# Changing a nanobody against a nuclear transport factor 2 family protein

The target is a nuclear transport factor 2 family protein from Actinomycetota.

Target sequence: MEEEIIASYIGFWDARFAANSGTPNPDDPALREVATGEQLETVINETRANLEQGLAFRPADDPANIQQVTVIEVDGDRAVVQECVVTDGVIVRRDSGQIVNDEVATHNVRGELLLVDGVWRVSLARLVQRWEGVAGCALAS

Starting nanobody, numbered sequentially along the chain: QVQLVESGGGLVQVGGSLRLSCVVSGSVSSIRTMGWYRQAPGKRREMVADISSTGYTDYAGSVKGRFTISRDNAKKTSYLQMNNVKPEDTGVYYCRLGYRQAYWGQGTQVTVSS

A model of the two together, with the target as the first chain:
């Protein structure tokens, strides 16, 4: 159960990144498989905005690969996770590859998931705390 | 434990073709993105191709039109078909699973000779 919740939470962020890579696709069916409710609307709107603004995501050349996800509550068809992650993906202009944003930060994120048709889907992700650089996950103790 | 094992590397003539495979073992969700990266001596590891769980692909400009990434979710396998290879395609090719919790293979050498 907790392994499935963590896998679905991480899968949402992978699918979001993929949907916004190359040519952003707000209609990517993978998004509806990993998100629901408010978070689905948010990720679709974000992806549409990136497409319309000519922006895309690109992975960092040397990613930190720091991510910690803990299930902090499970109550029937609802779950809450706490994530600490280094975000080092790059936003580029699609037409030129020009870097628009290459900021590296650490995010402390609270995620909420719902069990829908036997599949956990992210219903909300909100930023709890942000630090510049890679050091913020030391506070996960 | 999740493990990624690449295969299919080797020596290939300029203009030739080669197919790489990456098999994922262990407990992992099928919704994870898979990808291929490569590293030439003295250079950074660079993205070659990505494929989402639903089949959306992205390619580095230097390989677009020559390389094709595909996946078989039932077999937990990704493939990189390399056609019309060039000397600059030489390097160690690594498969990747995921972005936020990324797993890497050990790498497989591809060498393009004239």
């Amino acid at each position: 159960m907790e392994e499935e919740i963590i896998a679905s939470y991480i899968g949402f962020w992978d699918a979001r990144f993929a949907a916004n890579s190359g040519t952003p696709n707000p209609d990517d069916p993978a998004l509806r498989e990993v998100a629901t409710g408010e978070q689905l609307e948010t990720v679709i709107n974000e992806t549409r905005a990136n497409l319309e603004q000519g922006l895309a995501f690109r992975p960092a050349d040397d990613p930190a690969n720091i991510q910690q996800v803990t299930v902090i509550e499970v109550d029937g068809d609802r779950a809450v996770v706490q994530e600490c992650v280094v975000t080092d993906g790059v936003i580029v202009r699609r037409d030129s590859g020009q870097i628009v944003n290459d900021e590296v930060a650490t995010h402390n994120v609270r995620g909420e998931l719902l069990l829908v048709d036997g599949v956990w889907r992210v219903s909300l992700a909100r930023l709890v705390q942000r630090w510049e650089g890679v050091a913020g996950c030391a506070l996960a103790s | 434990q999740v493990q990624l094992v690449e295969s299919g590397g080797g020596l290939v003539q300029v203009g030739g073709s080669l197919r790489l495979s990456c098999v994922v073992s262990g407990s992992v969700s099928s919704i994870r993105t898979m990808g291929w990266y490569r590293q030439a001596p003295g250079k950074r590891r660079e993205m070659v191709a990505d494929i989402s769980s639903t089949g959306y692909t992205d390619y580095a400009g230097s390989v677009k039109g020559r390389f094709t990434i595909s996946r078989d979710n039932a077999k937990k396998t990704s493939y990189l078909q390399m056609n019309n290879v060039k000397p600059e395609d030489t390097g160690v090719y690594y498969c990747r699973l995921g972005y936020r919790q990324a797993y890497w293979g050990q790498g497989t050498q591809v060498t393009v000779s004239s």

Every structure and binding outcome here comes from computation, not experiment.

## Mutant 1

With the starting nanobody as the reference, what do S52M and T54K in CDR2 do?

Prediction: The pair is expected to hurt. In the reference, S52 grazes target A18, while T54 hydrogen-bonds to target D28 and rests against P29 and A30. The mutant cannot be placed reliably, perhaps because the longer side chains crowd this patch. Neither change is kept.

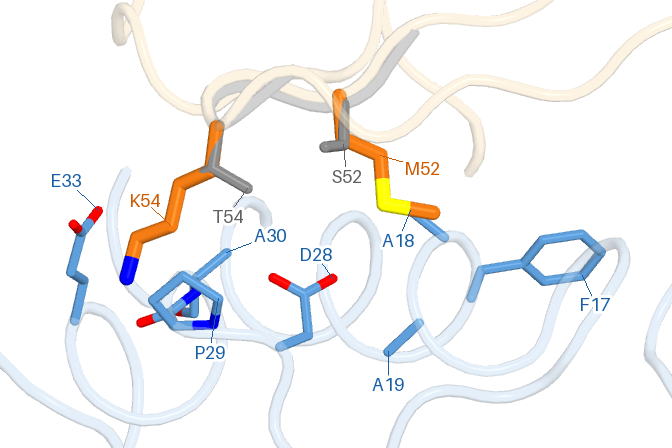
S52M and T54K overlaid on the reference pose, with old side chains gray, new ones orange, and target residues including A18, D28, P29 and A30 blue. Here and below, any dashes link polar atoms that lie close in one sampled model; the text follows the consensus of the predictions, so the two can differ.

## Mutant 2

What happens when G98Y puts an aromatic ring into CDR3?

Prediction: The effect is negative. G98 only brushes D14 on a target helix, and with tyrosine the binding position becomes uncertain. The ring may lack room, or the loop may need glycine's backbone freedom. G98 stays.

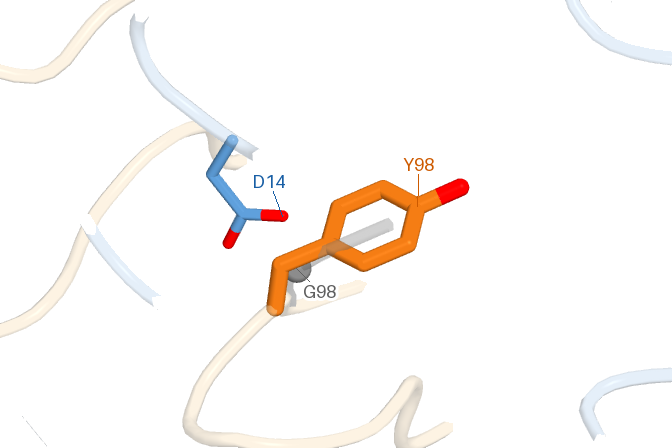
G98Y overlaid on the reference pose beside target D14.

## Mutant 3

How does Q101L, an amide-to-hydrocarbon change in CDR3, fare?

Prediction: It is expected to help. Q101 makes only glancing contact with target I10 and Q67, whereas leucine settles against target N65. This closer fit seems to outweigh the loss of a backbone hydrogen bond from binder R100 to target D14. The mutant becomes the reference.

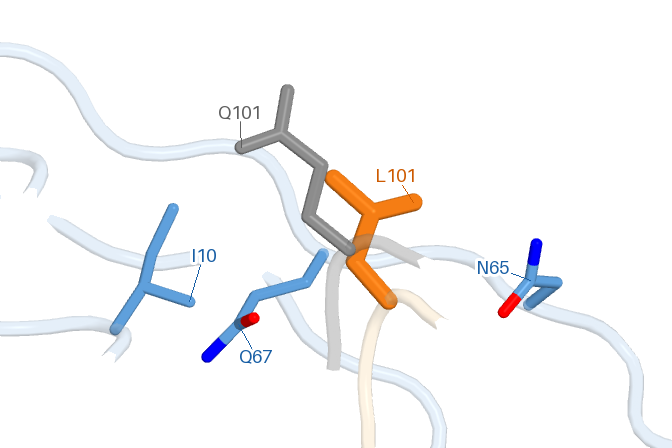
Q101L with target I10, N65 and Q67.

## Mutant 4

What follows from combining S53G in CDR2 with G98V and Y99F in CDR3?

Prediction: The combination is expected to hurt badly. In the reference, S53 hydrogen-bonds to target E33. Binder Y99 lies against target D14, F17, A18 and P59, and its backbone bonds to D14. No dependable pose emerges for the mutant. Losing the serine hydroxyl or crowding position 98 could be responsible, but the effects cannot be separated. The reference stands.

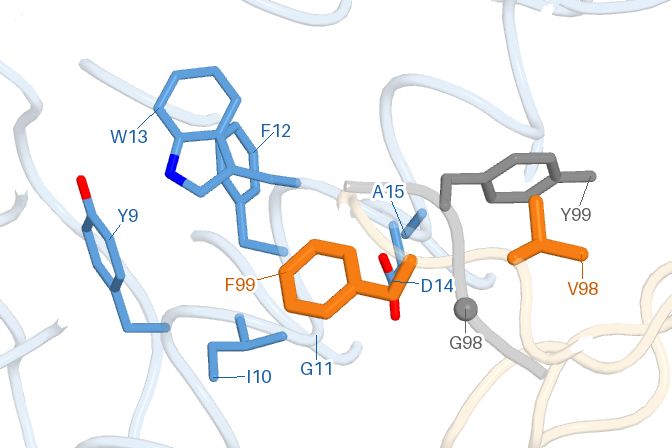
G98V and Y99F overlaid on the reference pose along target residues Y9 to A15.

## Mutant 5

Do I31F and R32Q in CDR1, together with Y99F, help or hurt?

Prediction: They are expected to hurt. Binder I31 sits against target G11, and R32 contacts target I10 and forms a salt bridge with D14. Glutamine removes that positive charge, position 31 grows bulkier and position 99 loses its hydroxyl. With the mutant's placement uncertain, no single cause stands out, and all three are dropped.

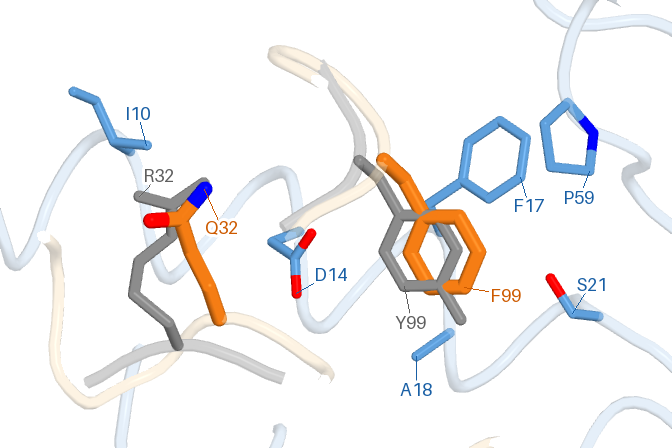
R32Q and Y99F with target I10, D14, F17, A18 and P59.

## Mutant 6

What is the effect of Y56L in CDR2 alongside G98K and Y99F?

Prediction: The predicted effect is strongly negative. Y56 hydrogen-bonds to target N25 and lies across N25, D28 and P29. Leucine offers neither its hydroxyl nor its flat ring, and lysine adds a long chain at binder position 98. Although target D14 offers an opposite charge nearby, the mutant finds no convincing pose and is set aside.

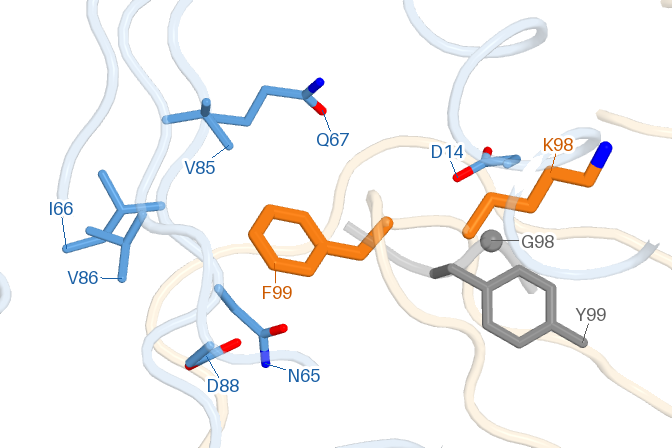
G98K and Y99F with target residues including D14, N65, Q67 and D88.

## Mutant 7

Suppose each CDR takes one change: S27F, S53G and G98P. What results?

Prediction: The set is expected to hurt greatly. Binder S27 has no lasting target contact to lose, but S53G removes the hydroxyl available to target E33, and proline restricts the CDR3 backbone near target D14. Either might explain why the complex is no longer modelled reliably, though F27 cannot be cleared. Nothing carries forward.

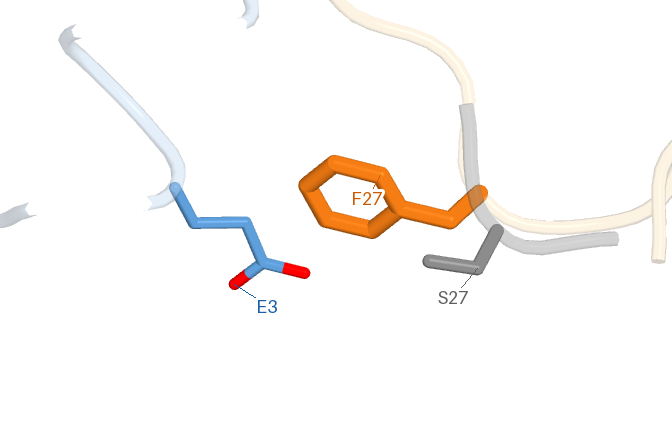
S27F overlaid on the reference pose, with target E3.

## Mutant 8

How does the design respond to two arginines, S53R and Y99R?

Prediction: The effect is large and negative. The original residues contact acidic target E33 and D14, respectively, yet the arginines yield no trustworthy pose. Opposite charge apparently cannot make up for the fit of a small serine, an aromatic ring against target F17 and P59, or both. The reference is unchanged.

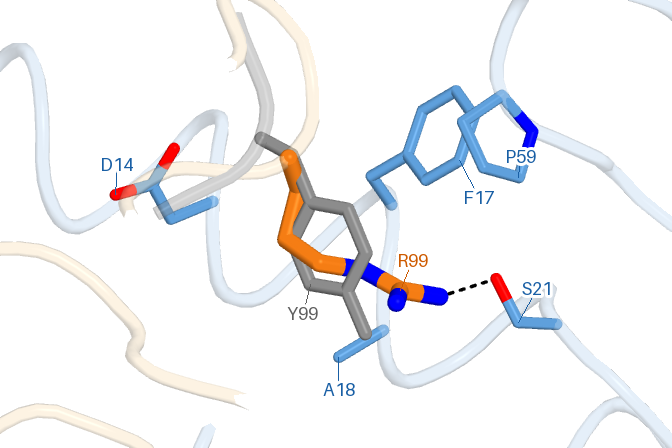
Y99R with target D14, F17, A18, S21 and P59.

## Mutant 9

What does moving a side-chain branch, through I31L in CDR1, do?

Prediction: The predicted effect is positive. Isoleucine meets target G11, while leucine reaches target S8 and V34. Hydrogen bonds also appear from the backbone of binder T33 to target D14, and from binder T54 to the backbone of target A30. The new shape may let both loops seat better. L31 joins the reference.

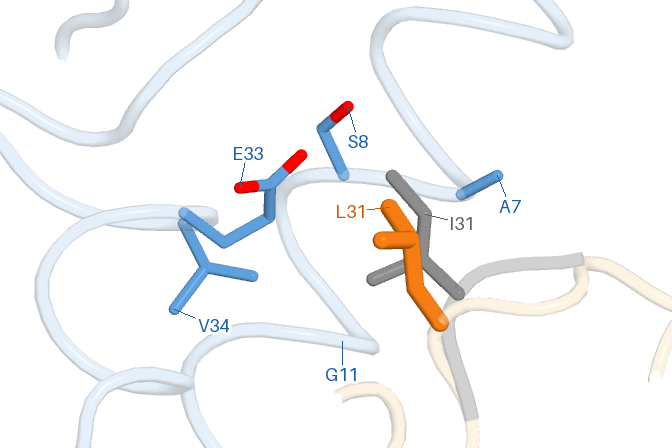
I31L with target A7, S8, G11, E33 and V34.

## Mutant 10

What comes of R100L in CDR3?

Prediction: This change is expected to hurt severely. R100 lies against target W13, Q67 and V85 and forms a salt bridge with E83, though it also sits near the positive target R16. Leucine retains only the W13 contact. Elsewhere, binder R32 loses its packing against target D14, and T54 its hold on target A30. Arginine's reach and charge appear to be worth far more than any repulsion costs, so R100 remains.

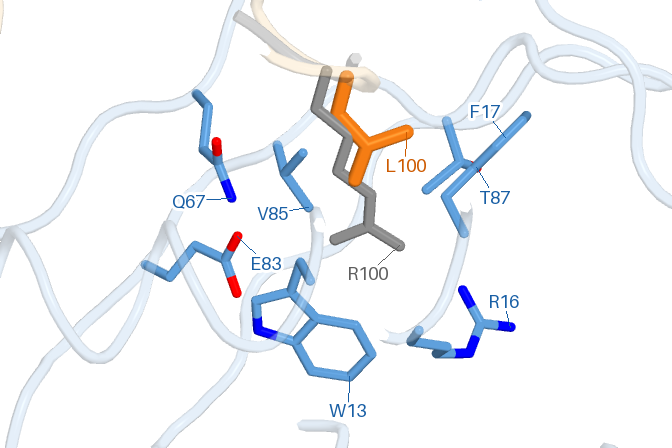
R100L with target residues including W13, R16, Q67, E83 and V85.

## Mutant 11

How does exchanging one ring for another, Y56H, affect the design?

Prediction: The exchange is expected to hurt. Y56 touches target N25 and D28 and hydrogen-bonds to N25. Histidine touches D28 and P29 without that bond, and binder T54 loses its bond to the backbone of target A30. The smaller, more polar ring probably fits this surface less well. Tyrosine is retained.

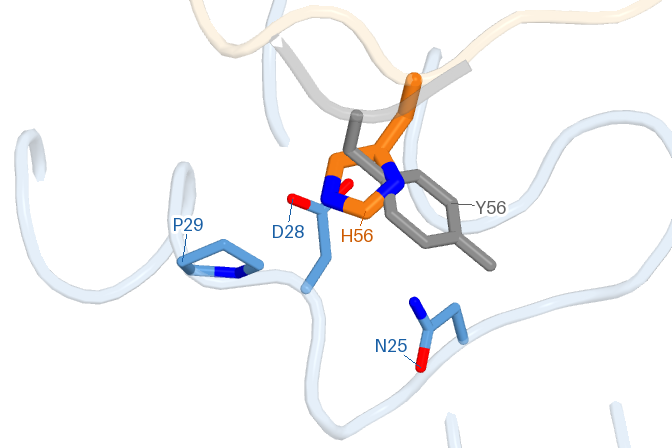
Y56H with target N25, D28 and P29.

## Mutant 12

What if R32D in CDR1 accompanies S52Y and Y56G in CDR2?

Prediction: The effect is strongly negative. R32D puts a negative charge where arginine pairs with target D14. S52Y adds bulk where serine skims target D28 and A30, and Y56G removes the ring beside target N25. Any of these could contribute, since the mutant has no well-defined placement to inspect. It is discarded.

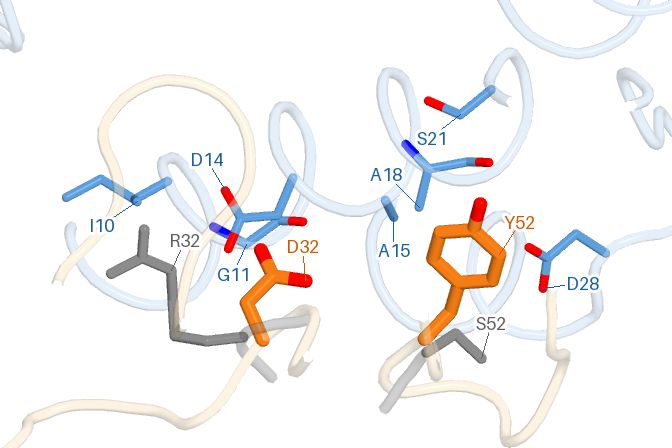
R32D and S52Y overlaid on the reference pose, with target residues including I10, D14, A18 and D28.

## Mutant 13

How do R32T in CDR1 and T54L and D58N in CDR2 fare together?

Prediction: Together they are expected to help. T32 replaces the salt bridge to target D14 with a hydrogen bond. L54 leans on target E33 instead of P29 and A30. Binder D58 only skirts target S21, G22 and T23, whereas N58 hydrogen-bonds to target N25 and D28. A neutral amide plausibly suits this acidic neighbourhood better, though no change is tested alone.

Elsewhere, binder Y56 gains contact with target P29 and A30, and R100 regains its backbone bond to target D14. Binder L31 and R44 lose packing against target V34 and D61, respectively, and T33 loses its backbone bond to D14. All three changes enter the reference.

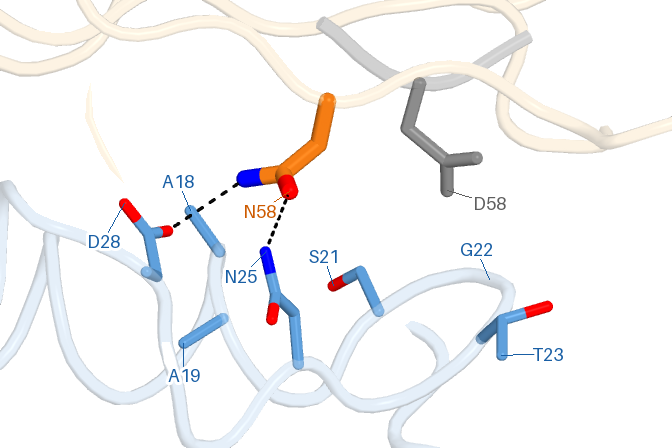
D58N with target residues including S21, G22, T23, N25 and D28.

## Mutant 14

What does Y56A do in this reference?

Prediction: It is expected to hurt a great deal. Both tyrosine and alanine contact target P29 and A30, so the contact partners do not explain the result. The ring may cover more surface or support the shape of CDR2, either of which would also fit the histidine result. Y56 stays.

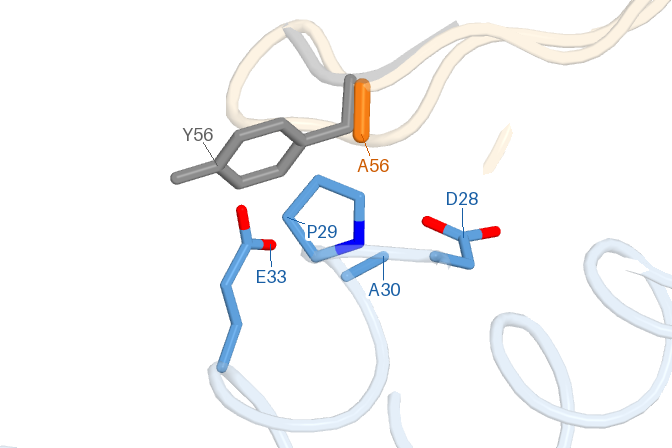
Y56A with target D28, P29, A30 and E33.

## Mutant 15

What is the outcome of R96V and L101F, both in CDR3?

Prediction: The predicted effect is sharply negative. R96 rests on target P59, and L101 fits against target N65 and Q67. With one side chain shortened and the other enlarged, the nanobody has no clear seat. Phenylalanine may be too bulky, or valine may disturb the base of the loop. Neither is adopted.

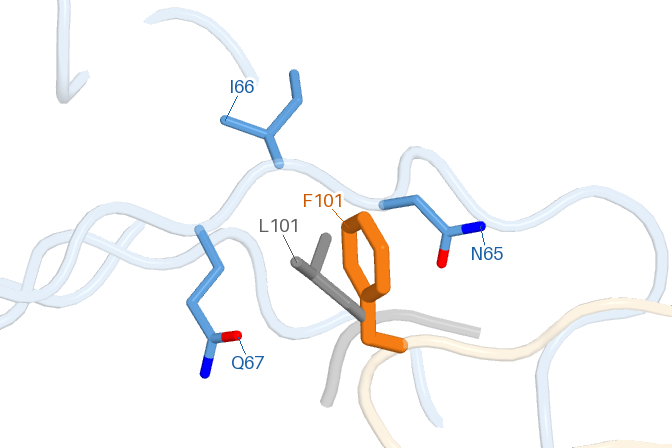
L101F with target N65, I66 and Q67.

## Mutant 16

What happens with the neighbouring CDR3 changes L101V and A102L?

Prediction: The pair is expected to help. Position 101 still meets target N65 and Q67, and position 102 still touches target P63 and bonds through its backbone to N65. Binder T33 gains contact with target D14, while T32 loses its hydrogen bond there and R96 leaves target P59. These contacts give no clear explanation, although shifting bulk toward P63 may improve the fit. The mutant becomes the reference.

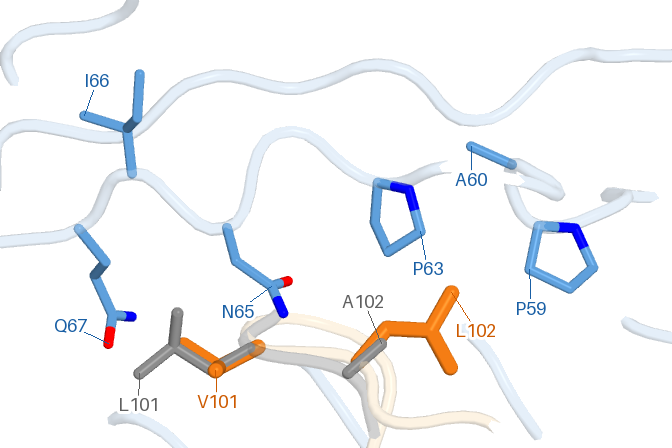
L101V and A102L with target residues including P59, P63, N65 and Q67.

## Mutant 17

How do three charged CDR3 residues, from Y99D, V101K and L102E, affect the design?

Prediction: They are expected to hurt heavily, and the nanobody adopts a different pose. D99 gives up tyrosine's contacts with target D14, F17, A18 and P59 and lands near the like-charged target E46. K101 leaves target N65 and Q67 for G89, I91 and N101, bonding to the target backbone at T87, G89 and E103. E102 trades target P63 and N65 for a hydrogen bond to H107 and a salt bridge with R130. The new contacts apparently fall well short of replacing the old, and the reference holds.

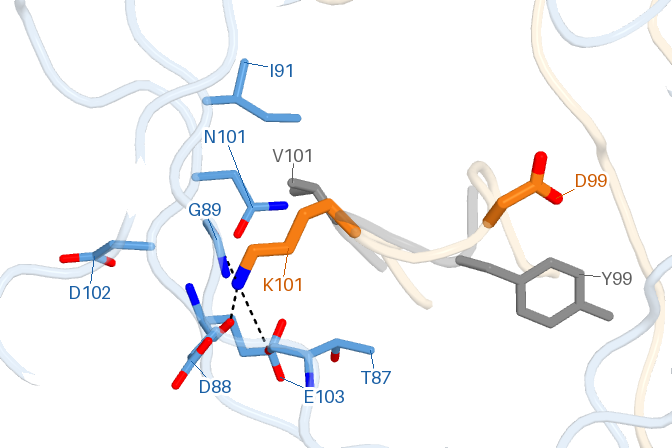
Y99D and V101K, with the old binder overlaid on the new pose, and target residues including T87, G89, I91 and E103.

## What this target wants

The best design is mutant 16, carrying I31L, R32T, T54L, D58N, Q101V and A102L. It is predicted to be far better than the start, with a confidently modelled interface.

Final sequence: QVQLVESGGGLVQVGGSLRLSCVVSGSVSSLTTMGWYRQAPGKRREMVADISSLGYTNYAGSVKGRFTISRDNAKKTSYLQMNNVKPEDTGVYYCRLGYRVLYWGQGTQVTVSS

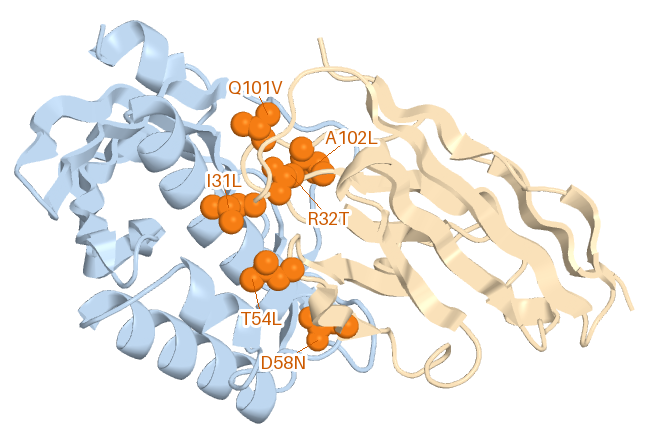
The whole final complex, with the target pale blue, the binder pale orange and side chains that differ from the start as orange spheres.

The predictions favor arginine at binder position 100, reaching across target W13 and V85 to E83, and tyrosine at 56, over target P29 and A30. Single changes support both, as well as leucine at 31, which ends up against target A7, and glycine at 98. Binder Y99 spans target D14, F17, A18 and P59 and looks worth keeping, although it is never changed alone.

Along target P63 to Q67, the favored binder residues are aliphatic: valine at 101 paired with leucine at 102. Neutral T32, L54 and N58 are favored as a group, with L54 against target E33 and N58 bonding to target D28. The framework contributes too, though it is never varied: binder R44 and R45 form salt bridges with target D61, and Y37 and W104 lie against target P59.

The predictions discourage replacing binder G98, shrinking Y56 or trading R100 for leucine. Every mutant that introduces a charged residue or replaces S53 also fares worse, though always with several changes at once. Even on this acidic target, close fit appears more useful than added positive charge.